# Reading a Minibinder Interface on a Bacteroidota SET-Domain Methyltransferase

The target is a SET domain-containing protein-lysine N-methyltransferase from Bacteroidota; the sequence shown may be one domain of it. Enzymes of this family transfer methyl groups to lysine side chains.

Target sequence: MVILPFLEIAQSPIHGRGVFATEDIEEGTLIEFSPLIILPSSERGILQSSKLYDYYFEWSESQIAVGLGYLSIYNHASPANCYWERLEDKQAMRVISQSFISMGEELTIDYMTGDKALEKLWFDAKKK

The binder is an 89-residue minibinder built from helices.

Starting binder sequence: GEDAAEVFASGDPEKVKALVESMKEKAEELEEEEGEEDANYNAQNYVIDQFLEAYKNGNYSLAKIIYDILLEVFGEEAAFRMLKKLPNR

Here is the predicted structure of the unmutated complex.
């Protein structure tokens, strides 16, 4: 588990809490590499009845995951200044900057990456 | 009448909106009168689950209807919660 020491959690103008840079971050920087708690999908109902509803995500056909570190805290933006990668053989994810991030900026992920039709359908008129 | 799942599956925006508004009103009642502090949160989760079902079945027009109604009735915070549930993480 590795987390860049130039991050803080704070209230976000986008949604709830967010992850913010406390120093400038260059493009292509490893922001974090964090493990997951992998659960069988049969346990989804337990998480759905709790505040963990907002923090778990689908991992495979038969598995769900809860991310450690800040994995479930990054907010959505389009365009986003970060992206994540799945490391399935390590039961982990990493977050990497895809542009320069100034001190004080929020680190964001594009939740709709890879589905251009969905992006066009829902958010053409609702950009910031 | 129709049960909730049938109303959502109908894709009729007026029926879905009326149902979602009714669910919000009932949730507020439960919080105030019964002390069920998570009733509003749970009502949102039910609507979000209907959105995810439509999305997973490829019914994107229905998913859009549900998203727009959640946004209108429960607001931007709830709509953002729905976006976080998208399976493209």
């Amino acid at each position: 588990m590795v987390i860049l020491p130039f991050l803080e959690i704070a209230q976000s103008p986008i949604h709830g809490r967010g992850v913010f840079a406390t120093e400038d971050i260059e493009e292509g920087t490893l922001i974090e590499f964090s493990p997951l708690i992998i659960l069988p999908s049969s346990e989804r109902g337990i998480l759905q009845s709790s505040k963990l509803y907002d923090y778990y995500f689908e991992w495979s056909e038969s598995q769900i995951a809860v991310g450690l570190g800040y994995l479930s805290i990054y907010n959505h933006a389009s365009p986003a200044n970060c992206y994540w990668e799945r490391l399935e053989d390590k039961q982990a994810m990493r977050v990497i900057s895809q542009s320069f991030i100034s001190m004080g900026e929020e680190l964001t992920i594009d939740y709709m990456t890879g589905d251009k039709a969905l992006e066009k359908l829902w958010f053409d008129a609702k950009k910031k | 009448g129709e049960d909730a799942a049938e109303v959502f599956a109908s894709g009729d925006p007026e029926k879905v909106k009326a149902l979602v508004e009714s669910m919000k009103e009932k949730a507020e009642e439960l919080e105030e009168e019964e002390g069920e502090e998570d009733a509003n949160y749970n009502a949102q989760n039910y609507v979000i689950d209907q959105f995810l079902e439509a999305y997973k079945n490829g019914n994107y027009s229905l998913a859009k209807i549900i998203y727009d109604i959640l946004l209108e009735v429960f607001g931007e915070e709830a709509a953002f919660r729905m976006l976080k549930k998208l399976p493209n993480r």

The site mixes aromatic, greasy and charged surface. The target's Lys51, Tyr53 and Asp54 lie on one side, its Leu118, Leu121 and Trp122 form a helical patch, and its loops add His15, Ser72, Asn75, His76 and Tyr111. In the starting model, binder helix 3 covers Tyr53 and helix 5 reaches the loops. Structures and effects alike are computed, not measured: each effect below rests on how a structure prediction model scores the interface.

Round 1. What happens with Y41E/Y67F/L86A, two swaps on helices 3 and 4 and one on helix 5?
Result: the trio ranks worse, and the best design so far stays as it was. Tyr41 lies on the target's Lys51 and Asp54 and hydrogen-bonds to Asp54; Glu41 instead sets a negative charge near that acid, a likely handicap. Phe67 gains the target's Leu121, Trp122 and Ala125, while Ala86 nearly loses Leu118. The pose also shifts, so no single swap can be blamed.

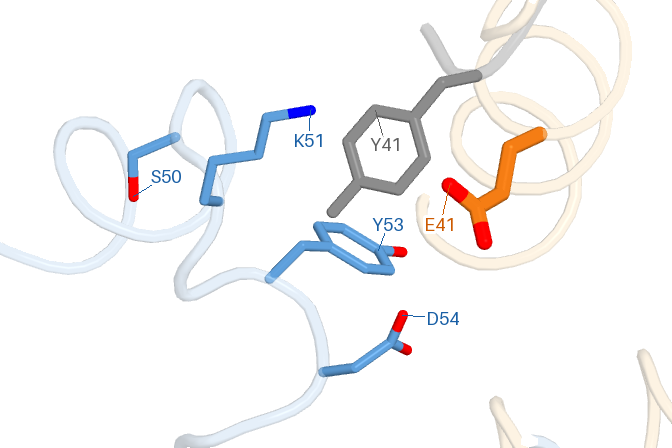
Close-up of Y41E, old side chain gray and new one orange, with the target's Ser50, Lys51, Tyr53 and Asp54 in blue. Only one of the repeated predictions is pictured each time, with dashes for its possible hydrogen bonds; the description keeps to bonds found in a majority of the models.

Round 2. On helix 4, what does Y60L do?
Result: it ranks about the same, and the best design so far is kept. Tyr60 only grazes the target's Leu121, whereas Leu60 rests against Ala117. One small contact seems to replace another.

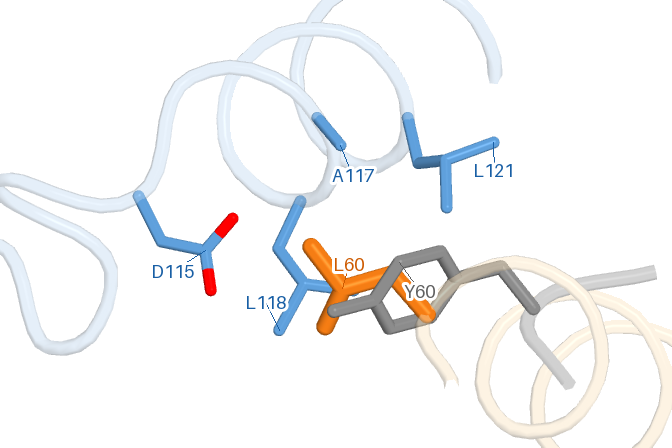
Close-up of Y60L with the target's Asp115, Ala117, Leu118 and Leu121.

Round 3. How does Y41S/Y55L/F80Y fare, with swaps on helices 3 and 5?
Result: the model sees essentially no change, so the best design so far stands. Ser41 loses Tyr41's contacts with the target's Lys51 and Asp54. Leu55 keeps Leu118. Tyr80 stays on Ile14 and His15 and adds hydrogen bonds to Asn75 and the backbone of His76. Losses and gains may offset each other, but the pose shifts and the swaps cannot be separated.

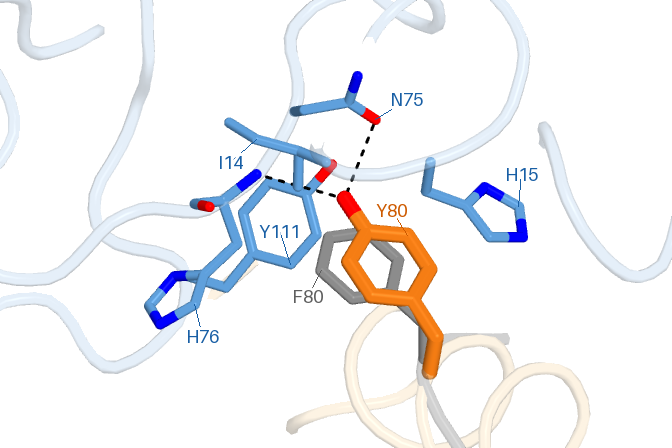
Close-up of F80Y with the target's Ile14, His15, Asn75, His76 and Tyr111.

Round 4. What if a helix 5 lysine becomes greasy, K84M?
Result: the swap is much less likely to bind, by the model, and is not carried forward. Lys84 hydrogen-bonds to the backbone of the target's Ser72 and lies along Tyr111. Met84 keeps Tyr111 but cannot make that hydrogen bond with its side chain, which probably contributes to the large drop.

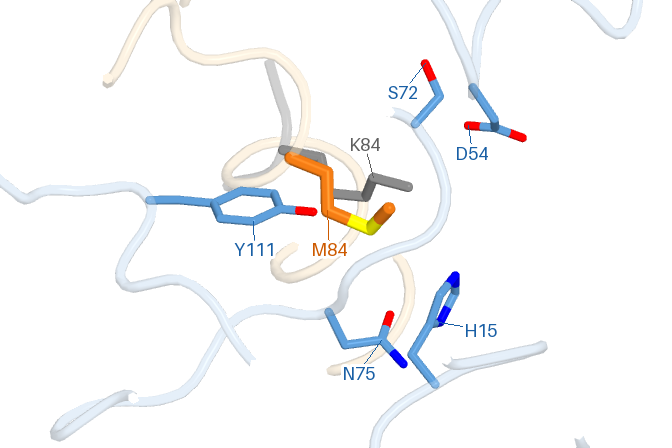
Close-up of K84M with the target's His15, Asp54, Ser72, Asn75 and Tyr111.

Round 5. Can D38E/L71A/K85Q, spread over a loop and helices 4 and 5, hold the site?
Result: it is computed to be strongly unfavorable, and the best design so far remains. Before the swaps, Asp38 forms a salt bridge with the target's Lys51, and Lys85 lies on Tyr53, hydrogen-bonding to its backbone and to Tyr56. Leu71 has no lasting contact. Afterwards the model gives no trustworthy placement, so the new contacts cannot be read and the cause stays open.

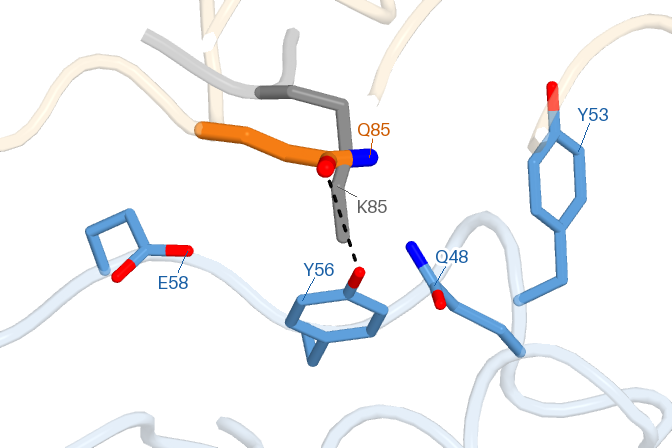
Close-up of K85Q with the target's Gln48, Tyr53, Tyr56 and Glu58.

Round 6. On helix 3, what does N45M/F51H/K56W bring?
Result: the trio is expected to be a weaker binder and is dropped. Met45 still touches the target's Tyr53 but loses the hydrogen bond made by Asn45's backbone. His51 gives up Trp122, perhaps because it is more polar than Phe51. Trp56 gains Glu58, Trp59, Ser60 and Glu61, yet the shifted pose costs Phe80 its contacts with Ile14 and His15. The swaps' shares are unknown.

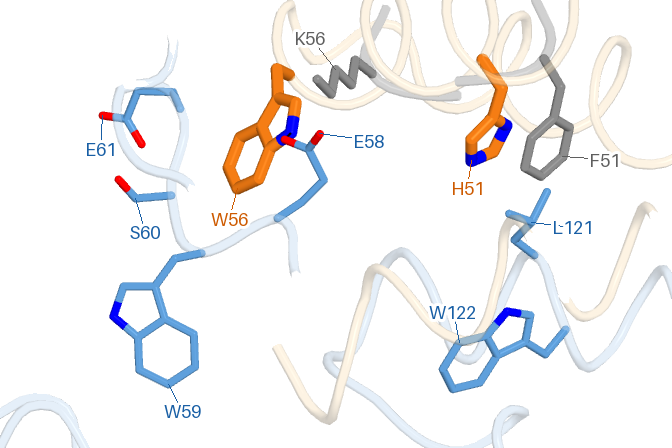
Close-up of K56W and F51H with the target's Glu58, Trp59, Ser60, Glu61, Leu121 and Trp122.

Round 7. What follows from Q50A/F80Y/N88F, on helix 3, helix 5 and the final loop?
Result: the trio ranks better and becomes the best design so far. Asn88 only skims the target, while Phe88 settles against Phe57, Trp59, Trp84 and Met93, and its backbone hydrogen-bonds to Arg86. An aromatic ring plausibly suits that greasy pocket. Tyr80 again adds hydrogen bonds to Asn75 and the backbone of His76. Position 50 has no lasting contact either way. Credit belongs to the group.

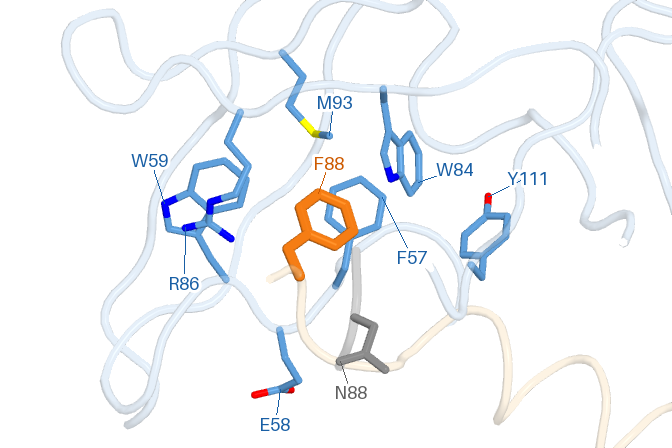
Close-up of N88F with the target's Phe57, Glu58, Trp59, Trp84, Arg86, Met93 and Tyr111.

Round 8. Starting from that design, what does N42S/K56Y/R81Y do across helices 3 and 5?
Result: it ranks far worse, and the best design so far is unchanged. Asn42 had rested on the target's Ser49, Lys56 had paired with Glu58, and Arg81 had formed a salt bridge with Asp54. Both tyrosine swaps remove a positive charge that faces an acid, a possible factor, but the new pose is too uncertain to interpret.

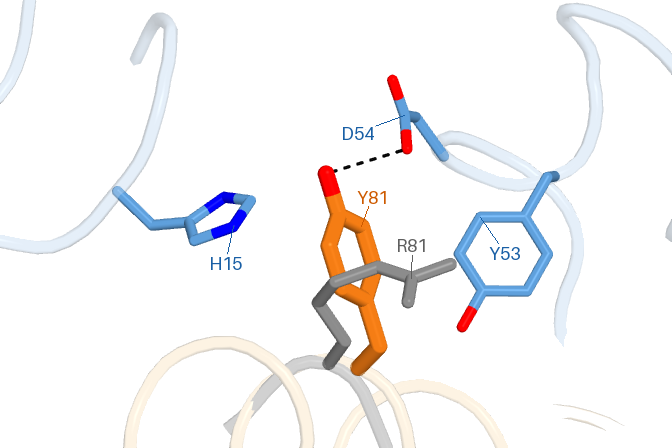
Close-up of R81Y with the target's His15, Tyr53 and Asp54.

Round 9. In the last loop, what does P87T change?
Result: this single swap is expected to be a stronger binder, and it becomes the best design so far. Pro87 sits against the target's Glu58; Thr87 moves to Tyr111. Nearby, Tyr80 also gains Tyr111, Leu83 gains Leu118, and Lys84 trades a hydrogen bond to the backbone of Tyr74 for one to the backbone of Asp54. These changes are modest and don't fully explain the gain.

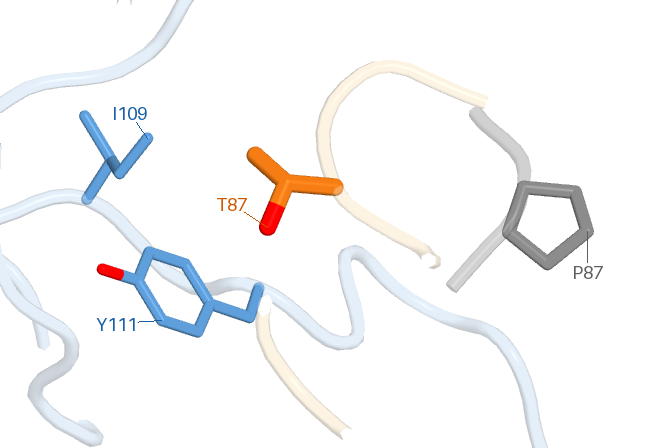
Close-up of P87T, the old binder laid onto the new pose, with the target's Ile109 and Tyr111.

Round 10. What does L52F/N57K/L83R do on helices 3 and 5?
Result: the trio is computed to be highly unfavorable and is set aside. Leu83 nestles among the target's His76, Tyr111, Met112, Leu118 and Trp122, while Arg83 merely brushes Tyr111 and Met112. A charged side chain probably fits this largely greasy patch poorly. Phe52 moves onto Glu58, and position 57 makes no lasting contact before or after.

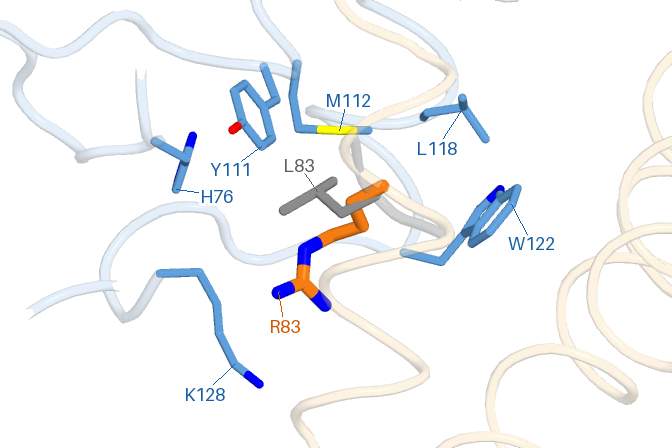
Close-up of L83R with the target's His76, Tyr111, Met112, Leu118, Trp122 and Lys128.

Round 11. Along helix 3, what becomes of Y41F/N42R/D49L?
Result: binding is much less likely, by the model, and the best design so far stays. Phe41 lacks the hydroxyl of Tyr41 and loses hydrogen bonds to the target's Asp54 and the backbone of Ser50. Arg42 leaves Ser49. Leu49 gives up hydrogen bonds to Gln48 and Tyr53 and lies on Arg44 instead. Lost polar contacts are a likely common thread, though the shares are unknown.

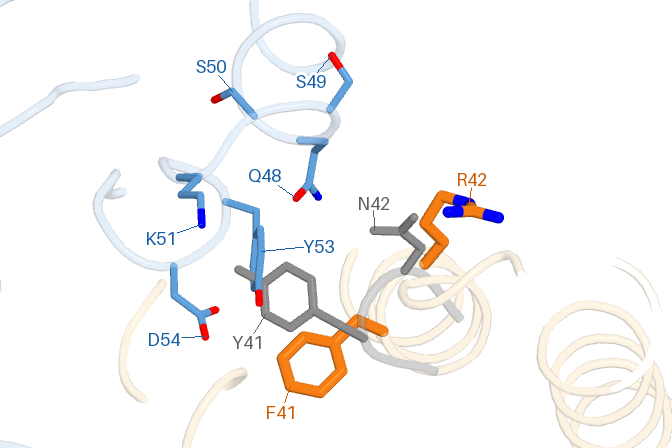
Close-up of Y41F and N42R with the target's Gln48, Ser49, Ser50, Lys51, Tyr53 and Asp54.

Round 12. How does Y41E/D68E/Y80R, on helices 3, 4 and 5, compare?
Result: it ranks worse and is not kept. Glu41 again puts negative charge near the target's Asp54. Glu68 preserves the salt bridge with Lys128. Arg80 loses the hydrogen bonds to Asn75 and the backbone of His76, keeping only faint contact with Ile14, His15 and Tyr111. Either changed contact area could matter.

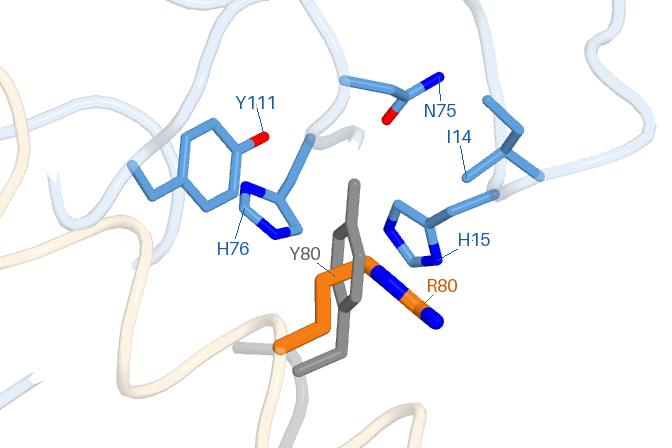
Close-up of Y80R with the target's Ile14, His15, Asn75, His76 and Tyr111.

Round 13. Taken alone, what does L52F do on helix 3?
Result: the model expects a weaker binder, so the swap is dropped. Leu52 only grazes the target's Tyr53, and the larger Phe52 lies on Glu58. Meanwhile Tyr41 loses Lys51 and the backbone of Ser50, and Asn42 loses Ser49. The added bulk may disturb these neighbors.

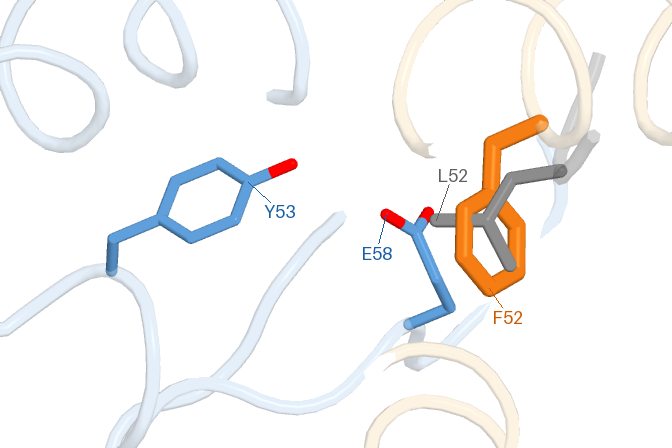
Close-up of L52F with the target's Tyr53 and Glu58.

Round 14. And L83R alone, on helix 5?
Result: it is less likely to bind, by the model, and the best design so far holds. Here Arg83 hydrogen-bonds to the target's His76 and still touches Tyr111 and Trp122, but gives up Met112 and Leu118. The new polar contact apparently doesn't repay the lost greasy ones.

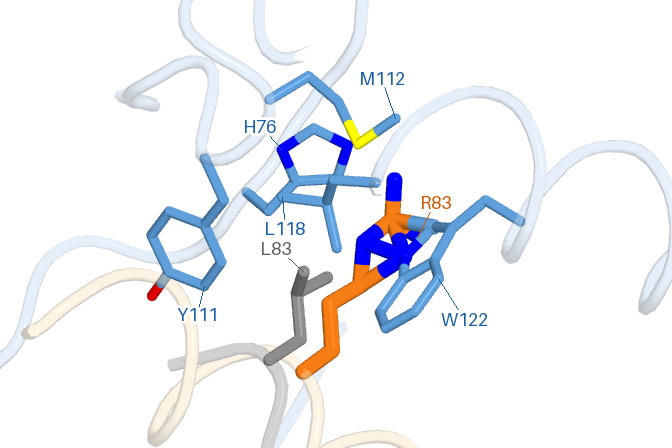
Close-up of L83R with the target's His76, Tyr111, Met112, Leu118 and Trp122.

Round 15. What does K56Y/Y67H/E77R do on helices 3, 4 and 5?
Result: the trio ranks worse and goes no further. Tyr56 loses the salt bridge to the target's Glu58. His67 keeps Ala125 but leaves Leu121 and Trp122. Arg77 loses its predecessor's hydrogen bond to His15. All three give up contact, so the cause cannot be narrowed further.

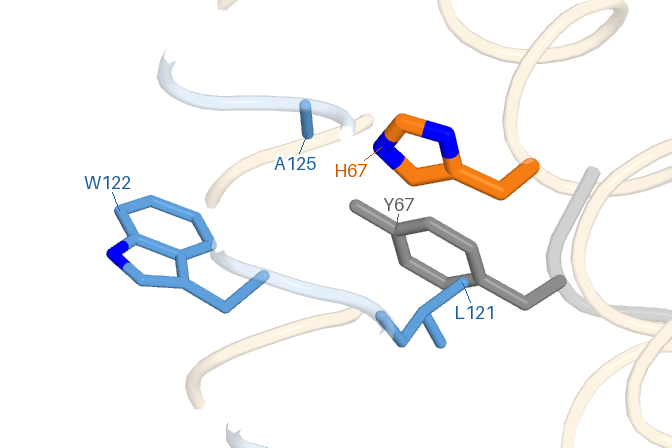
Close-up of Y67H with the target's Leu121, Trp122 and Ala125.

Round 16. Finally, what does V7A do on helix 1?
Result: it ranks level with the best design so far, which is retained. Neither Val7 nor Ala7 has lasting contact with the target, which fits the absence of any real effect.

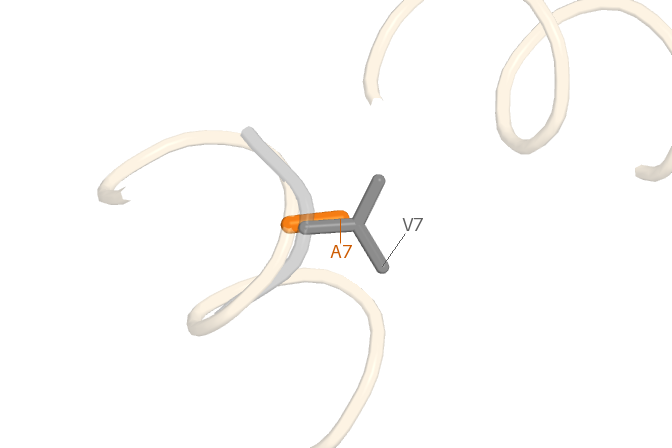
Close-up of V7A, with no target residue close enough to be drawn.

The overall best is the round 9 design, which carries Q50A/F80Y/N88F and P87T and ranks far better than the start.

Final binder sequence: GEDAAEVFASGDPEKVKALVESMKEKAEELEEEEGEEDANYNAQNYVIDAFLEAYKNGNYSLAKIIYDILLEVFGEEAAYRMLKKLTFR

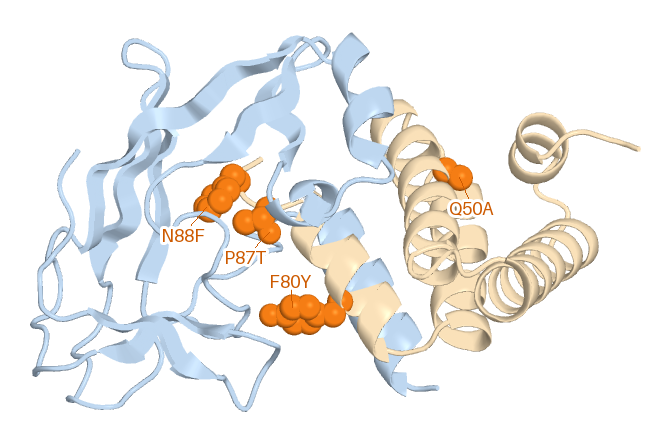
The whole final complex, target pale blue and binder pale orange, with the side chains that differ from the start as orange spheres.

What does this target want from a binder? The predictions favor a greasy residue at binder position 83, facing the target's Tyr111, Met112, Leu118 and Trp122; arginine there ranks worse even alone. They favor lysine at 84, where its side chain can reach target backbone, and leucine rather than phenylalanine at 52. Threonine at 87 is supported by a single swap.

Other lessons are less certain because swaps came together. Phenylalanine at 88 looks suited to the pocket around Phe57 and Trp84, and tyrosine at 80 to the loop holding Asn75 and His76. Tyrosine at 41 and aspartate at 49 supply polar contacts near Tyr53 and Asp54. Serine at 41 was tolerated in one trio, but glutamate there ranked worse in both of its trios, so added negative charge beside Asp54 is best avoided. Arginine at 81 and lysine at 56 complement target acids. Positions 7 and 60 appear forgiving, at least for the swaps tried.